The target is a T6SS amidase immunity protein of the Tai4 family, from Pluralibacter gergoviae.

Target sequence: MGAKIIHRYYIFMLMIVSLSAAAKVLPETSSFTQQQIFTHWVENRCIGKITADKALVSDANASAAAWLEVSSLPVEVFEKADAAIDKGLKEPLTGSTHYSYNVLKCTLIAQSRDIQHLYSQ

Starting nanobody, numbered sequentially along the chain: QVQLQESGGGLVQAGGSLRLSCAASGRAFSLYAIGWFRQAPGTEREFVAAIETVVGDTYYADSVKGRFTISIDKAKNTVYLQMNSLKPEDTAVYYCAAGFGPYSPSKYAYWGQGTQVTVSS

Here is the predicted structure of the unmutated complex.
């Protein structure tokens, strides 16, 4: 029984322990970049503004608060972003269909120059 | 643009009750949350309670749950903190705040001046 056999056992045992560690089904919010965290906050906050369904408003706002919890940005950035969401929602997003596309509009607002500029200041 | 004014503090015997009021103006109710924080001498400001301004979801610190109740009267632009079964440990300056919380003081953009609550044994 040489040192090489013992080394192979330790490598195999370490790989087994690593493979047996429970992997999370969904990533943690803290694993995202600060820019992604800010963008997701804007998306969720915007969703909470475009619906009359109180359950969805509550869930969207709670989801935004969860993103905010892991943000390092100062609160003043989020105040400016909240106002920019309101401004963006007033801009028309019209087309030939009967859909309002407010969910798409929230995605576009979150990716807009006005919003992303607030992050990069 | 957002102003917050607390009232209703004072001296009370242990086991007694007080109701704090926070008169809010401006955009306070368009933010995510209005909350109460407290600070005793030599300690950091701690979360007490918060209310979400659209759907009215409430949040409480474990130390006050079941004894304190936060409520909102949008017609009067006022948030209340009903404090029952008061203990000497509840002695602090109580601050009203508005922001994107609910929990962390760093996520609140606007703060009132504070009102003293003293609970004597």
């Amino acid at each position: 029984m040489g040192a090489k056999i013992i080394h192979r056992y330790y490598i195999f045992m370490l790989m087994i322990v690593s493979l047996s560690a429970a992997a999370k089904v969904l990533p943690e919010t803290s694993s995202f970049t600060q820019q992604q965290i800010f963008t997701h906050w804007v998306e969720n906050r915007c969703i909470g503004k475009i619906t009359a369904d109180k359950a969805l408003v509550s869930d969207a706002n709670a989801s935004a608060a969860a993103w905010l919890e892991v943000s390092s940005l100062p609160v003043e950035v989020f105040e400016k972003a909240d106002a920019a969401i309101d401004k963006g929602l007033k801009e028309p997003l019209t087309g030939s269909t009967h859909y309002s596309y407010n969910v798409l509009k929230c995605t576009l607002i979150a990716q807009s120059r006005d919003i992303q500029h607030l992050y990069s200041q | 643009q957002v102003q917050l004014q607390e009232s209703g503090g004072g001296l009370v015997q242990a086991g007694g009750s007080l109701r704090l009021s926070c008169a809010a103006s401006g955009r306070a109710f368009s933010l995510y949350a209005i909350g109460w924080f407290r600070q005793a001498p030599g300690t950091e400001r701690e979360f007490v309670a918060a209310i979400e301004t659209v759907v009215g979801d409430t949040y409480y610190a474990d130390s006050v749950k079941g004894r304190f109740t936060i409520s909102i009267d949008k017609a009067k632009n006022t948030v209340y903190l009903q404090m029952n079964s008061l203990k000497p440990e509840d002695t602090a300056v109580y601050y009203c705040a508005a922001g994107f919380g609910p929990y962390s003081p760093s996520k609140y953009a606007y703060w009132g001046q504070g009102t003293q609550v003293t609970v004597s044994s």

All structures and binding changes here are computed predictions, and none has been checked by measurement.

## Mutant 1

What does Y32->I in the binder's CDR1 do?

Result: It is predicted to be harmless, and the starting design remains the current lead. Tyrosine lies against target N61 and A65, while isoleucine meets R45 and N61. Binder F100 and A109 gain contacts and K107 loses a hydrogen bond, so the changes may balance out.

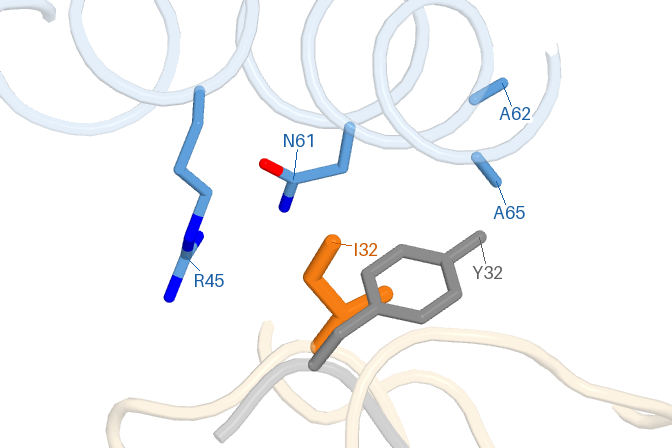
Y32->I near target R45, N61 and A65, with the old side chain gray, the new one orange and the target's residues blue. Dashes in these pictures mark polar contacts in a single prediction; the description keeps to bonds found in a majority of the models.

## Mutant 2

How does the binder respond to D57->R in CDR2 with K107->L and A109->R in CDR3?

Result: The trio is predicted to be harmful and is dropped. Originally, D57 hydrogen-bonds to target S58, K107 to the backbone of target L68 and S71, and A109 touches target V75. The mutant cannot be placed reliably. Leucine cannot make lysine's side-chain hydrogen bonds, but no replacement can be singled out.

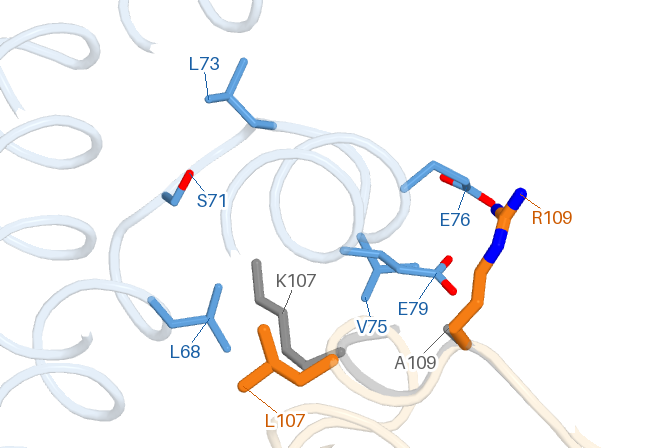
K107->L and A109->R, laid onto the earlier pose near target L68, S71, V75 and E79.

## Mutant 3

What follows from S30->N in CDR1 and F100->L in CDR3?

Result: Predicted to be very harmful, the pair is discarded. Binder S30 hydrogen-bonds through its backbone to target R45, and F100 nestles among target W41, F78, E79 and D82. The new pose is uncertain, but leucine may fill that aromatic site poorly.

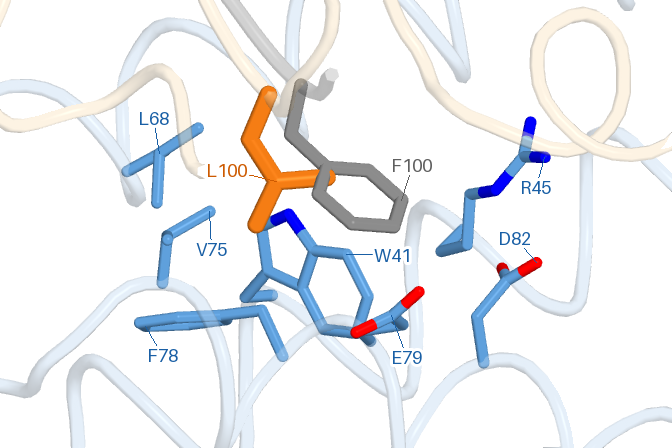
F100->L among target W41, F78, E79 and D82.

## Mutant 4

Does the binder's D57->T make a difference?

Result: This replacement is predicted to be harmless, so the current lead stays. A hydrogen bond to target S58 fades to a faint contact, suggesting that the bond contributes little here.

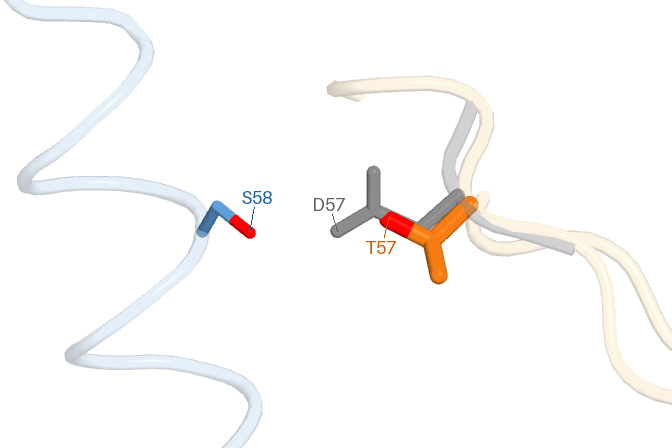
D57->T beside target S58.

## Mutant 5

What about V54->Y in CDR2?

Result: It is predicted to be harmless and is not kept. Both side chains rest against target V57, so the larger ring apparently finds room but no extra partner.

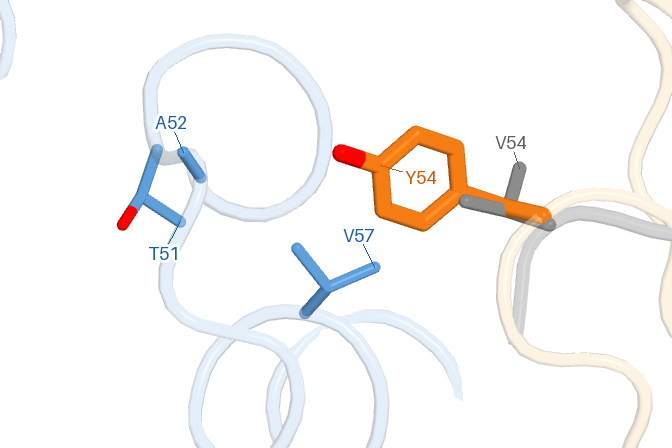
V54->Y near target T51, A52 and V57.

## Mutant 6

How do the binder's S30->D, Y32->F and D57->T fare together?

Result: The combination is predicted to be harmless, leaving the current lead unchanged. D30 keeps the backbone bond to target R45, and F32 covers target N61 and A65 as tyrosine does. T57 only brushes target S58, and binder K107 loses its hydrogen bond to target L68, at little apparent cost.

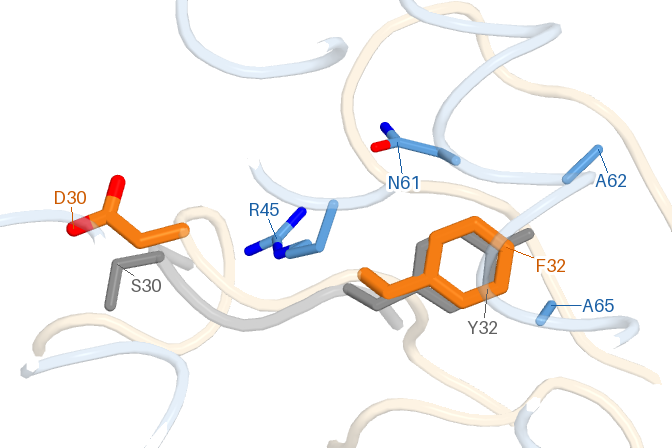
Y32->F and S30->D near target R45, N61 and A65.

## Mutant 7

What happens with L31->E in CDR1, D57->S in CDR2 and F100->R in CDR3?

Result: These are predicted to be very harmful and are set aside, with no dependable pose. Binder L31 only grazes target R45, and D57's bond to target S58 has seemed dispensable. Suspicion falls on arginine, a charged substitute for the ring beside target W41 and F78.

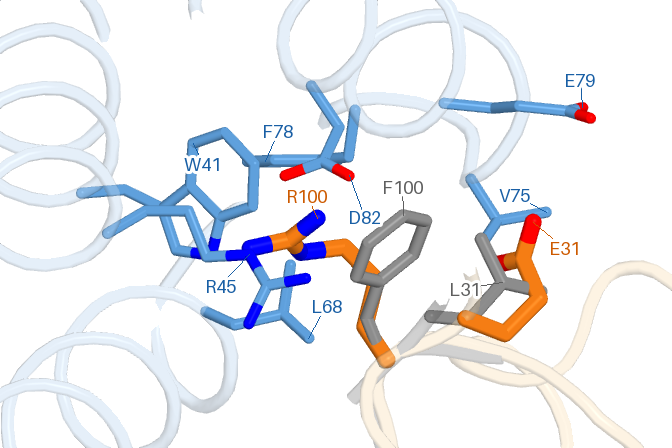
F100->R and L31->E, laid onto the earlier pose near target W41, R45 and F78.

## Mutant 8

How does CDR3 take F100->I with Y108->F?

Result: The pair is predicted to be very harmful and is not retained. Its binding position is unresolved. Binder Y108 has only slight contact with target V75, so losing the F100 ring is the likelier cause. Hydrophobicity alone may not satisfy target W41 and F78.

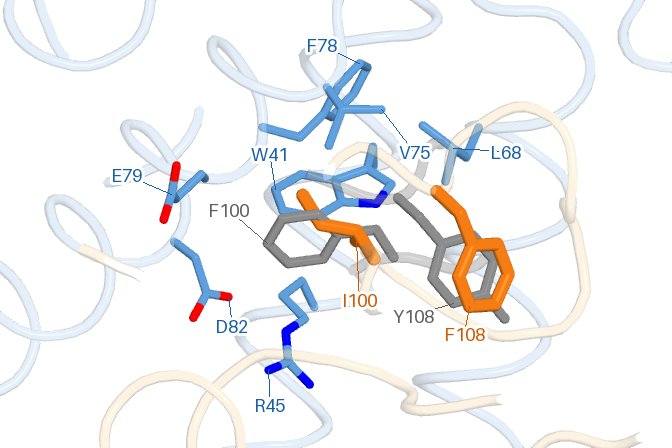
F100->I and Y108->F near target W41, V75 and F78.

## Mutant 9

What is the effect of V55->H in CDR2?

Result: Histidine is predicted to be harmful, and valine stays. Valine fits against target K54, V57 and S58, whereas the mutant has no trustworthy pose. A larger, more polar ring probably suits this spot poorly.

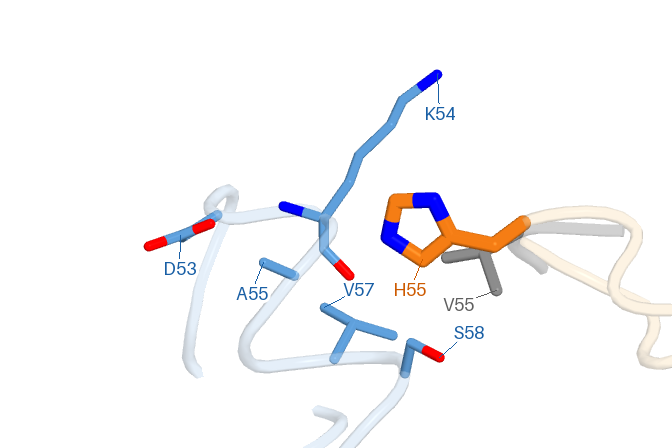
V55->H, laid onto the earlier pose near target K54, V57 and S58.

## Mutant 10

What does Y110->F in CDR3 change?

Result: Removing the hydroxyl is predicted to be harmless, and the current lead holds. The hydrogen bond to target E79 disappears, but the ring still leans on that residue, which binder A109 now touches too. Binder Y32, V55 and K107 lose some contact, apparently tolerably.

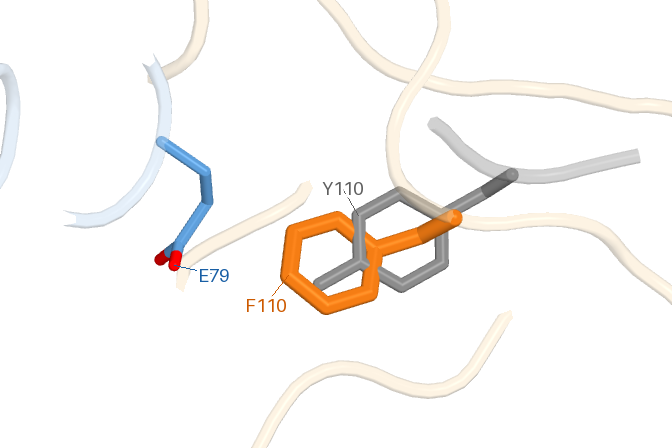
Y110->F beside target E79.

## Mutant 11

What comes of Y32->N in CDR1 with E52->Q and V54->E in CDR2?

Result: Together they are predicted to be very helpful, and this mutant becomes the current lead. N32 trades tyrosine's contacts with target N61 and A65 for a hydrogen bond to target R45. Q52 settles against target N61, which glutamate only skims. E54 keeps the contact with target V57, and binder F100 reaches target V75. Better polar pairing may explain the gain, though no replacement is tested alone.

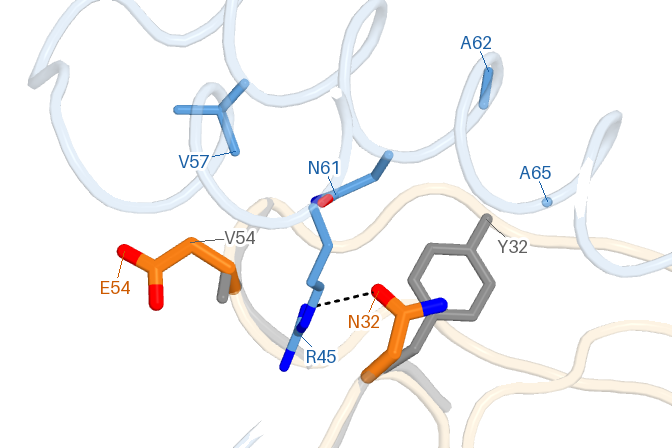
Y32->N and V54->E near target R45, V57 and N61.

## Mutant 12

How do L31->W in CDR1, V55->L in CDR2 and P102->I in CDR3 affect the current lead?

Result: The set is predicted to be very harmful and is abandoned. Beforehand, binder L31 lightly touches target R45 and D82, P102 grazes target A65, and V55 sits against target K54, V57 and S58. All three grow, so crowding is plausible, but the pose is too uncertain to tell.

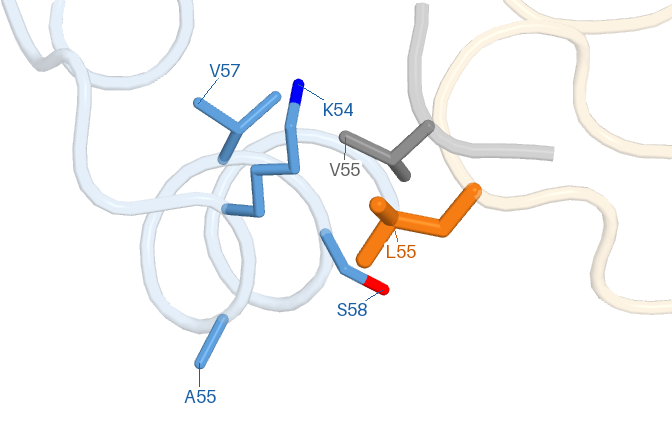
V55->L near target K54, V57 and S58.

## Mutant 13

What about the binder's D57->H, G101->D and Y108->F?

Result: Predicted to be very harmful, these go no further. No reliable pose shows what becomes of D57's bond to target S58 or Y108's slight contact with target V75. Binder G101 lies close to target A65 and L68, where aspartate might add unwelcome bulk and charge.

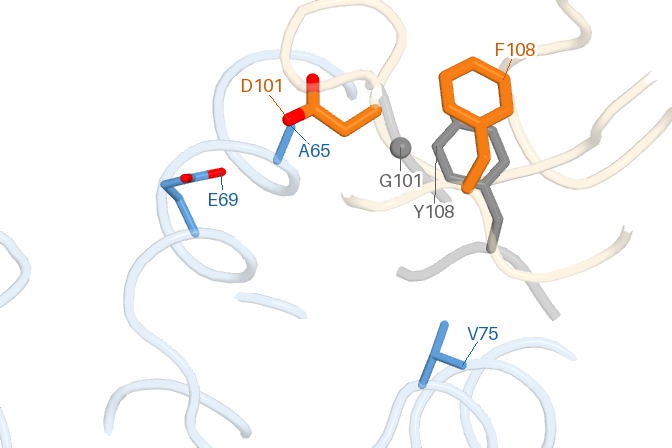
G101->D and Y108->F near target A65, E69 and V75.

## Mutant 14

What does the binder's A109->R do by itself?

Result: Arginine is predicted to be helpful and joins the current lead. It keeps alanine's contact with target V75, extends along target E76, and forms salt bridges with E76 and E79. A long, positive side chain appears to suit this acidic patch. Mutant 2 may therefore suffer from its other replacements, although its background differs.

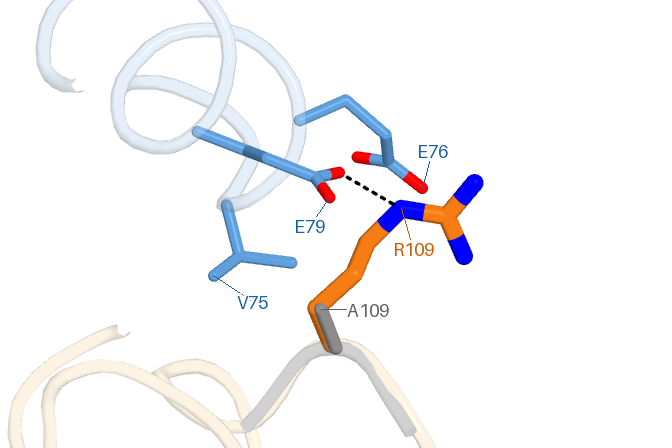
A109->R beside target V75, E76 and E79.

## Mutant 15

How do R27->Q in CDR1, V55->Y in CDR2 and K107->G in CDR3 turn out?

Result: They are predicted to be very harmful and are left behind. The mutant's placement is unclear. Glutamine cannot keep R27's salt bridge to target E79, glycine lacks lysine's reach to target L68 and S71, and tyrosine may crowd target K54, V57 and S58. Any of these could contribute.

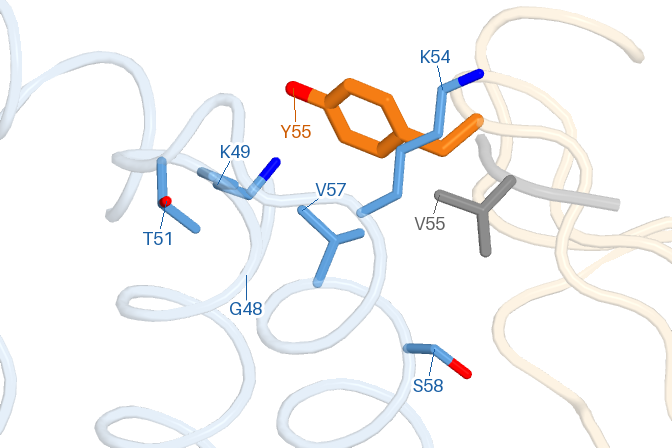
V55->Y near target K54, V57 and S58.

## Mutant 16

What happens when the binder takes N32->Y and D57->S?

Result: This pair is predicted to be very harmful, so the current lead stands. Y32 loses asparagine's hydrogen bond to target R45, but touches target R45, N61 and A65 and bonds to N61's backbone. S57 keeps the bond to target S58, and binder Y103 meets target E69. These contacts do not explain so large a loss.

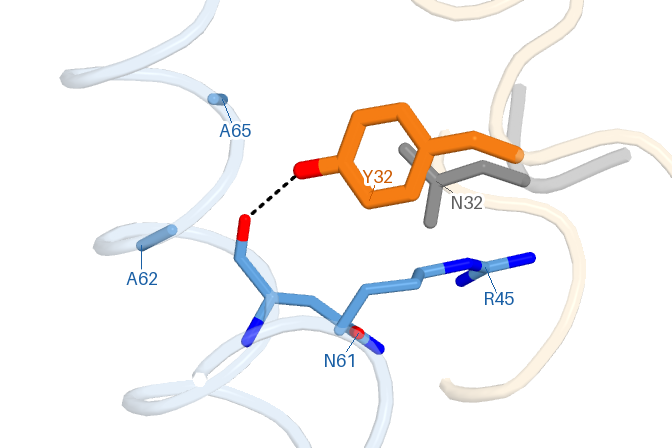
N32->Y near target R45, N61 and A65.

## Mutant 17

What follows from D57->T in CDR2 with P102->L in CDR3?

Result: The two are predicted to be helpful, and both enter the current lead. Leucine covers target A62 and A65, where proline only grazes A65. T57 keeps the hydrogen bond to target S58, and binder Q52 gains bonds to S58 too. Binder N32 shifts from target R45 to N61, and F100 leaves target V75. Since D57->T is neutral in an earlier background, leucine's nonpolar contact is the likelier benefit, though it is not isolated.

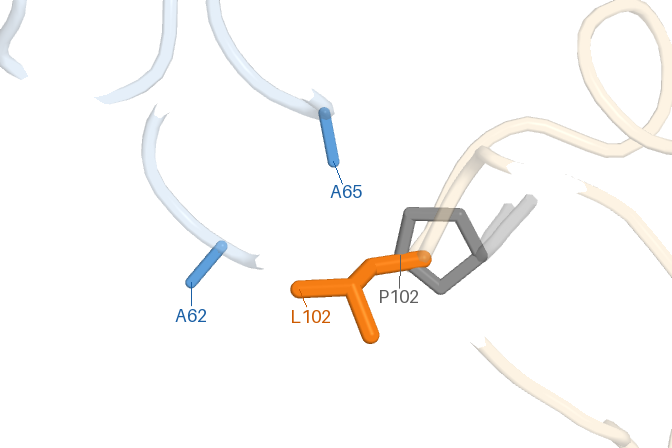
P102->L beside target A62 and A65.

## Mutant 18

How does CDR3 respond to F100->A, L102->K and K107->R?

Result: The trio is predicted to be very harmful and is not adopted. No pose is dependable. Alanine removes the ring beside target W41 and F78, lysine brings charge to target A62 and A65, and arginine may alter the backbone bonds to target L68 and S71. Their effects cannot be separated.

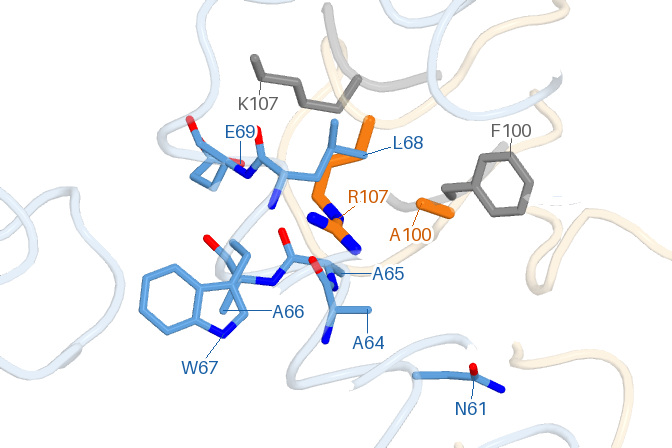
F100->A and K107->R, laid onto the earlier pose near target A65, L68 and E69.

## The final design

Mutant 17 is the best overall, with a confidently modelled interface and much better predicted binding than the start. It carries Y32->N, E52->Q, V54->E, D57->T, P102->L and A109->R.

Final sequence: QVQLQESGGGLVQAGGSLRLSCAASGRAFSLNAIGWFRQAPGTEREFVAAIQTEVGTTYYADSVKGRFTISIDKAKNTVYLQMNSLKPEDTAVYYCAAGFGLYSPSKYRYWGQGTQVTVSS

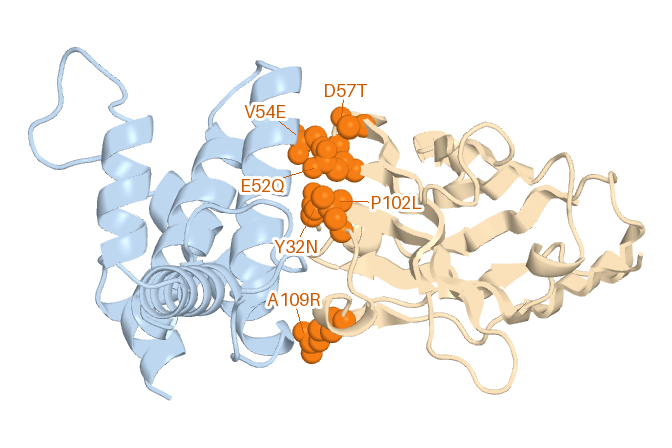
The final complex, with the target pale blue, the binder pale orange and the changed side chains as orange spheres.

## What this target wants

The predictions favor phenylalanine at binder position 100, against target W41 and F78, and a compact valine at 55, against target K54, V57 and S58. They favor arginine at 109 for target E76 and E79, and probably leucine at 102 for target A62 and A65. Binder N32, Q52 and E54 are favored as a group, with small, polar T57 beside target S58.

Binder R27's salt bridge to target E79 and K107's bonds to the target backbone seem worth keeping, though neither is tested alone. Binder position 110 tolerates phenylalanine.

The predictions argue against histidine at binder position 55 and against combining Y32 with S57 in the improved design. Less certainly, since the replacements come with others, they also disfavor further bulky residues at 55, losing the ring at 100, and adding charge at 101 or 102.